Client: Which residue stands out at this site on bacterial 30S ribosomal protein S5?

Consultant: A phenylalanine on a β-strand, its ring open to the binder, with aliphatic side chains and a helix nearby. Nothing here comes from an assay: the structures and all changes in binding are a model's predictions.

Client: Here is the target: MAHIEKQAGELQEKLIAVNRVSKTVKGGRIFSFTALTVVGDGNGRVGFGYGKAREVPAAIQKAMEKARRNMINVALNNGTLQHPV

And here is the starting nanobody: QVQLQESGGGLVQAGGSLRLSCAKSGRTDGLEFMGWFRQAPGKEREFVAAIKWSSGSTNYADSVKGRFTILRDKGMNTAYLQMNSLEPEDTAVYYCAALLSDESSGNQPAFWGQGTQVTVSS

A model of the two together, with the target as the first chain:
């Protein structure tokens, strides 16, 4: 009997906001999208991130990656990286 | 070095109001967002509100929309969280957070305050 119940122990990712950003250039406007996201590990850790891209899905993916890196980097450096005085 | 100093927490009756402040000191270049998270006993730290520093655009968790307002004073490098119509479920430690970006490295460092307790009694 295989036990595979723990695949839901992964990061929980939430999209907070998506915004369209415009810039006036010669001949018209250019649109970009920004995303703000939050990621949690279910274990009391959380990160948040901000991404920008020409398309909504890419902006969200960038924001999620940055949020994971903020949280994951803290976990990887969670040891005693402080300098003794 | 970036430091965040929170204030304004306390005990309040249900239906009441509080205003939290978070003063940021240190370097301000690359500041993208300031915001608030909260953590109730036995629960995960959750997002409450954020404000984009340049534009003033705001975002809120669904649970606080219409009751909480995030504000900024760029001259004072301070974010505020006005909390109205407080409920016992809003009881938590509230953490200020700042998100910077470093365009040259692509890093997006986050900084956290020490937290301020908000207790809402029935």
């Amino acid at each position: 009997m295989a036990h595979i119940e723990k695949q839901a122990g992964e990061l929980q990712e939430k999209l907070i906001a998506v915004n369209r950003v415009s810039k006036t250039v010669k001949g018209g406007r250019i649109f970009s999208f920004t995303a703000l996201t939050v990621v949690g590990d279910g274990n009391g850790r959380v990160g948040f991130g901000y991404g920008k891209a020409r398309e909504v899905p890419a902006a969200i993916q960038k924001a999620m990656e940055k949020a994971r890196r903020n949280m994951i980097n803290v976990a990887l450096n969670n040891g005693t990286l402080q300098h003794p005085v | 070095q970036v430091q965040l100093q929170e204030s304004g927490g306390g005990l309040v009756q249900a239906g009441g109001s509080l205003r939290l402040s978070c003063a940021k000191s240190g370097r301000t270049d690359g500041l993208e967002f300031m915001g608030w998270f909260r953590q109730a006993p036995g629960k995960e730290r959750e997002f409450v509100a954020a404000i984009k520093w340049s534009s003033g655009s705001t975002n809120y968790a669904d649970s606080v929309k219409g009751r909480f307002t995030i504000l900024r004073d760029k001259g004072m490098n301070t974010a505020y969280l006005q909390m109205n119509s407080l409920e016992p479920e809003d009881t938590a430690v509230y953490y200020c957070a700042a998100l910077l970006s470093d365009e040259s490295s692509g890093n997006q460092p986050a900084f956290w305050g020490q937290g301020t307790q908000v207790t809402v009694s029935s």

I number each chain sequentially, without an antibody scheme. How do they meet?

Consultant: That phenylalanine is the target's F48, contacted by the binder's framework F37 and W112 and its CDR3 A97 and L99. Binder F33 in CDR1 lies against target L36 and Y50, while Q108 in CDR3 hydrogen-bonds to the backbone of Y50.

Client: What does A110S in CDR3 do?

Consultant: Predicted binding is essentially unchanged, so the start remains the working design. Alanine only grazes target F48 and N70. Serine settles against N70, but contacts gained elsewhere come with others lost.

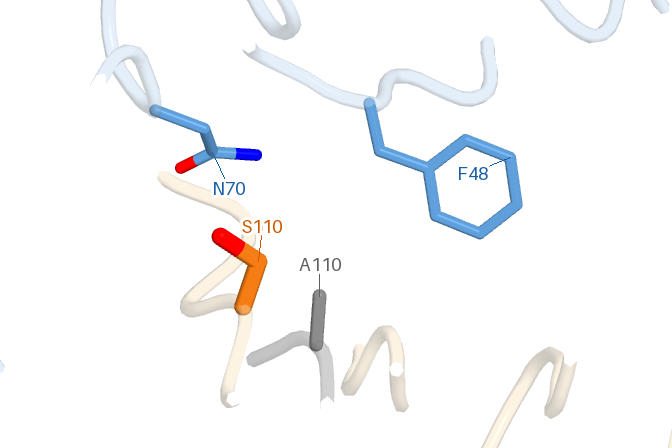
A110S is shown beside target F48 and N70, with the old side chain gray, the new one orange and target residues blue. The close-ups each come from a single predicted structure, whose polar contacts are dashed; the description keeps to bonds found in a majority of the models.

Client: And A110N?

Consultant: The modelled interface improves, and this becomes the working design. Asparagine rests against target F48 and N70 and hydrogen-bonds to the F48 backbone. Its amide apparently reaches a polar partner on the strand that alanine and serine leave unused.

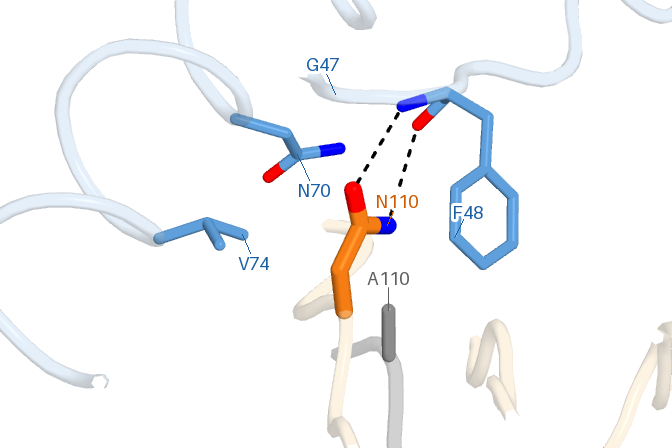
A110N is shown with target G47, F48, N70 and V74.

Client: How about A97Y, at the base of CDR3?

Consultant: It is predicted to weaken binding sharply, so alanine stays. Both residues touch target F48, but with tyrosine the binder shifts and its L99 loses target Y50. The ring probably needs more room than there is.

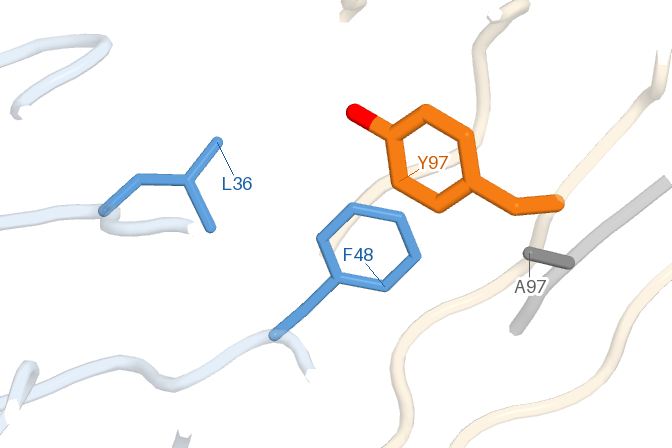
A97Y is shown near target L36 and F48.

Client: What about P109S in CDR3?

Consultant: This mutant is more likely to bind, by the model, and is carried forward. Either residue merely brushes target N70. The change is in the binder's backbone: G106 gains a hydrogen bond to target K66, while Q108 loses one to N70. Removing proline's constraint may let the loop settle differently.

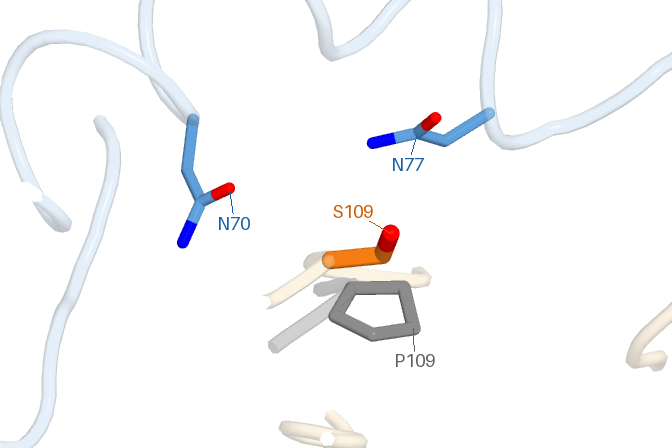
P109S is shown near target N70 and N77.

Client: What happens with L99I?

Consultant: The modelled interface deteriorates, and leucine stays. Leucine covers target F48, G49 and Y50. Isoleucine misses Y50, and binder W112 comes away from F48. The two are equally large and hydrophobic, so the position of the branch probably matters.

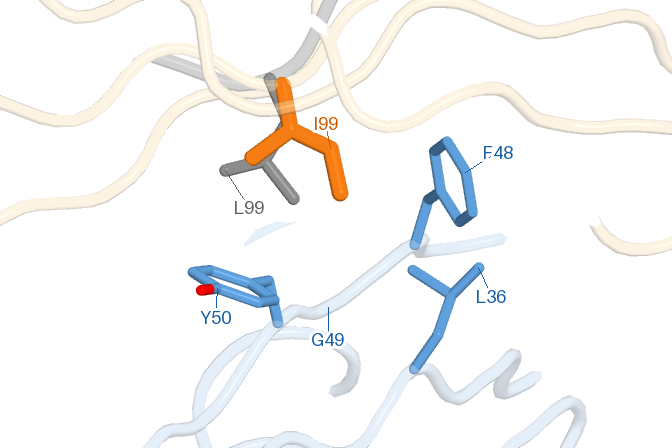
L99I is shown with target L36, F48, G49 and Y50.

Client: And N107Q, also in CDR3?

Consultant: Predicted binding holds about level, and the mutation is not adopted. Asparagine hydrogen-bonds to target R69, which glutamine hardly touches, and the bond from binder G106 to target K66 also goes. These bonds seem to add little, perhaps because water competes for them.

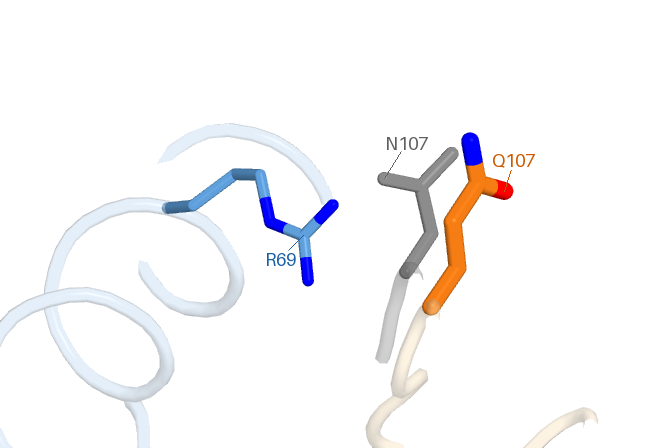
N107Q is shown beside target R69.

Client: Suppose S109P and N110T come together?

Consultant: The modelled interface deteriorates badly, and neither is kept. Proline, like serine, scarcely meets target N70. Threonine retains the hydrogen bond to the target's F48 backbone and adds one to N70, yet the binder moves and its A97 and W112 both leave F48. That lost packing may outweigh the new bond. Restoring proline also undoes an earlier gain, so threonine cannot take all the blame.

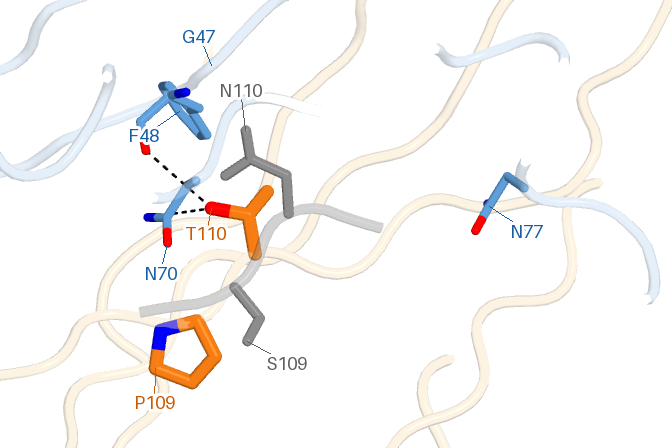
S109P and N110T are shown with target G47, F48, N70 and N77.

Client: What about A50L with N59F, both in CDR2?

Consultant: The pair is predicted to strengthen binding and joins the working design. Alanine only skims target L36, whereas leucine packs against L36 and F48. Phenylalanine trades asparagine's contact with target I16 for A17 and L36. Binder E32 and L99 lose target Y50, but fuller cover of the hydrophobic sheet plausibly compensates. This mutant cannot divide the credit between the two.

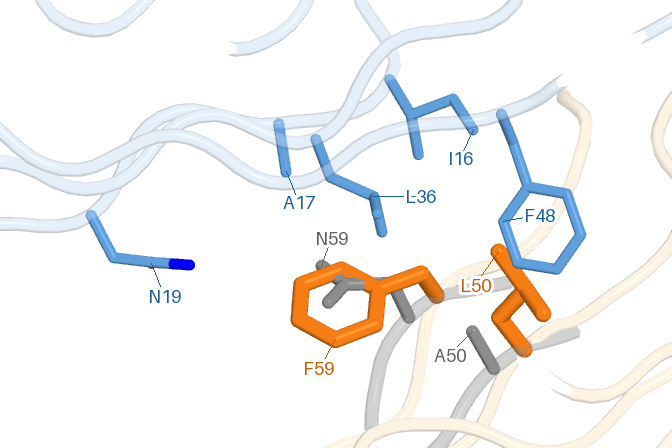
A50L and N59F are shown with target I16, A17, N19, L36 and F48.

Client: And F33Y with L99W?

Consultant: By the model, this is far less likely to bind, and both are dropped. Binder F33 lies on target L36 and Y50, and L99 on F48 and G49, but the mutant has no reliably predicted placement, leaving no new contacts to read. Crowding is possible, from either mutation or both.

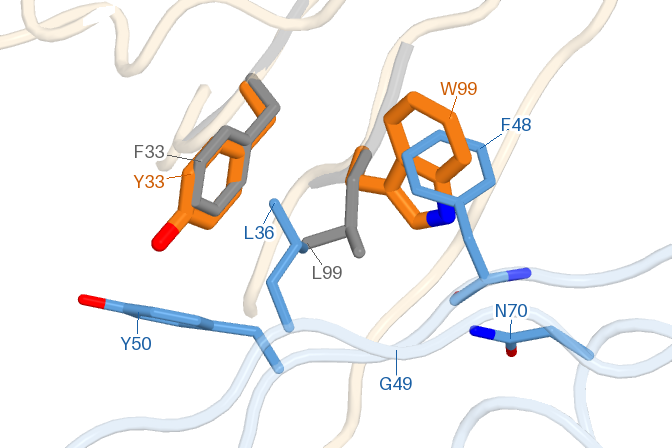
F33Y and L99W are laid onto the earlier design's pose, near target L36, F48, G49, Y50 and N70.

Client: How does A97I fare?

Consultant: Predicted binding weakens, so alanine remains. Isoleucine still touches target F48, and binder F33 gains contact with that ring, but binder F37 and W112 lose it and L50 loses target L36. As with tyrosine, extra bulk here seems to disturb the neighbours.

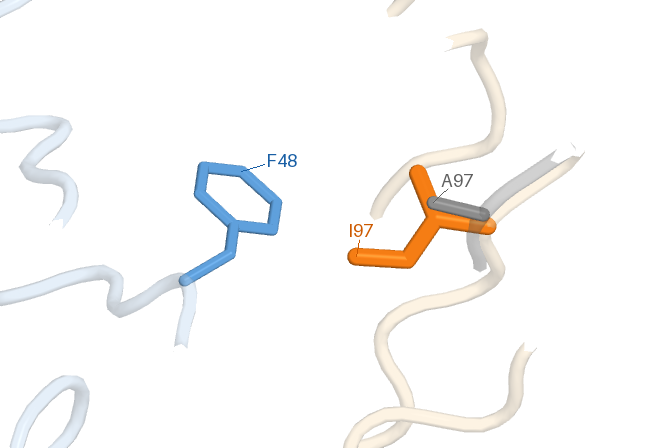
A97I is shown beside target F48.

Client: And L99K?

Consultant: The model makes this less likely to bind, and it is set aside. Lysine keeps leucine's contact with target F48 but gives up G49. New backbone hydrogen bonds from binder Q108 and N110 to target N70 do not make up for it. A charged tip probably suits this nonpolar patch poorly.

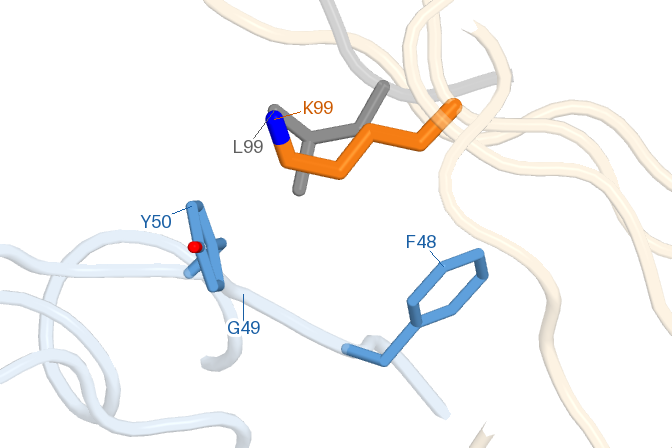
L99K is shown with target F48, G49 and Y50.

Client: What does L50G do?

Consultant: The modelled interface deteriorates greatly, so leucine is retained. Glycine makes no lasting contact where leucine spans target L36 and F48, and binder F59 loses L36 too. The leucine likely fills a hydrophobic gap and supports its neighbour.

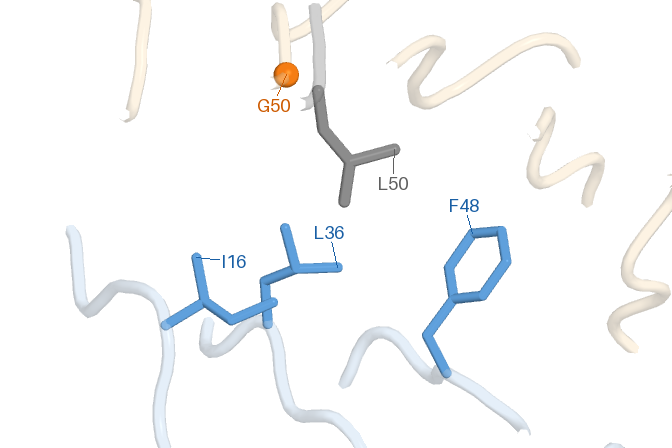
L50G is shown with target I16, L36 and F48.

Client: What about L99R with S109Y?

Consultant: A large drop in binding is predicted, and neither is taken up. Arginine touches target F48 and hydrogen-bonds to its backbone, but lacks leucine's contact with G49. Tyrosine, like serine, only brushes target N70. Binder Q108 loses both its packing and its hydrogen bond at target Y50, which may be the real cost, though either mutation could cause it.

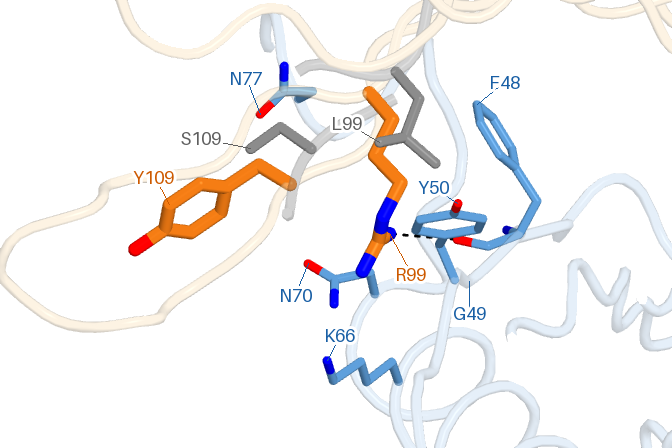
L99R and S109Y are shown with target F48, G49, Y50, K66, N70 and N77.

Client: And L99I with N110P?

Consultant: This mutant is much less likely to bind, by the model, and the working design stands. Both original residues contact target F48; without them, no dependable binding arrangement emerges. L99I is already unfavorable alone, and proline cannot supply asparagine's side-chain hydrogen bond, so both may contribute.

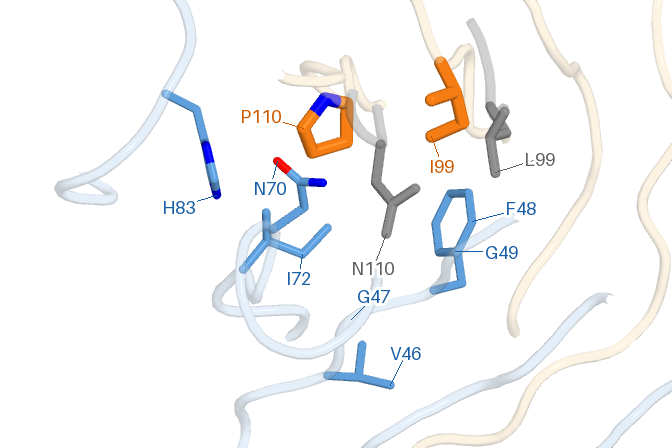
L99I and N110P are shown near target F48, G49 and N70.

Client: How about F59Y?

Consultant: The modelled interface neither improves nor deteriorates appreciably, and phenylalanine stays. Tyrosine keeps target A17 and L36, adds I16 and hydrogen-bonds to N19. The contacts don't explain why this brings no gain.

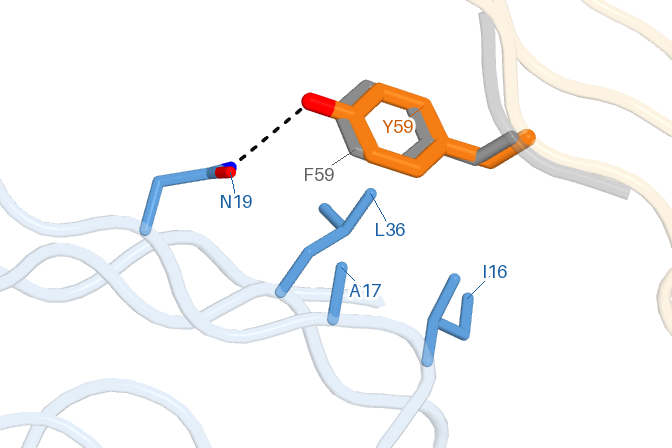
F59Y is shown with target I16, A17, N19 and L36.

Client: And L50W?

Consultant: It is predicted to weaken binding severely and is not kept. Tryptophan touches target L36 and F48 as leucine does, while binder F37 loses target V46. That small change hardly explains so large a loss, but the indole may be too bulky for the gap.

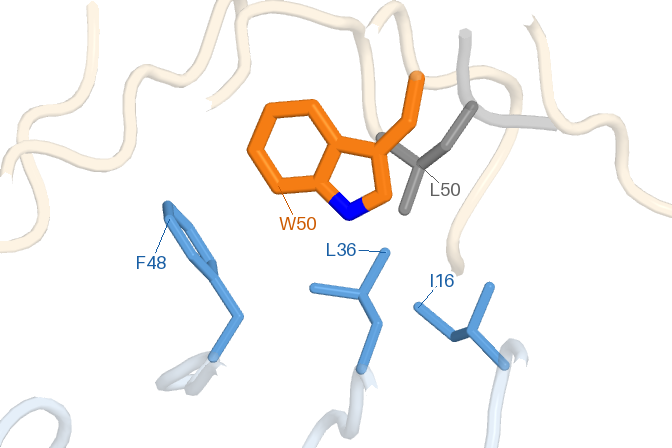
L50W is shown with target I16, L36 and F48.

Client: Which design is best overall?

Consultant: The one carrying A50L, N59F, P109S and A110N. It is far more likely to bind than the start, by the model, and its interface is predicted with confidence.

Its sequence is: QVQLQESGGGLVQAGGSLRLSCAKSGRTDGLEFMGWFRQAPGKEREFVALIKWSSGSTFYADSVKGRFTILRDKGMNTAYLQMNSLEPEDTAVYYCAALLSDESSGNQSNFWGQGTQVTVSS

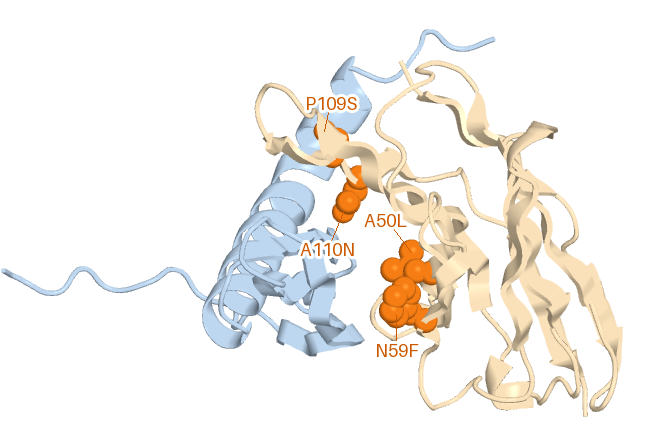
The final complex is shown with the target pale blue, the binder pale orange and side chains that differ from the start as orange spheres.

Client: So what does this target want from a binder?

Consultant: The predictions favor closely fitted hydrophobic cover of target F48 and L36. On the binder, that means a small alanine at 97, leucines at 50 and 99, and phenylalanine or tyrosine at 59, surrounded by the aromatic F33, F37 and W112. They also favor hydrogen bonds to the target's strand backbone, from binder N110 to F48 and Q108 to Y50, with serine over proline at binder 109.

On the binder, they disfavor bulk at 97, glycine or tryptophan at 50, and isoleucine or a positive charge at 99. Extra hydrogen bonds bring no dependable predicted gain, especially when packing around target F48 is lost.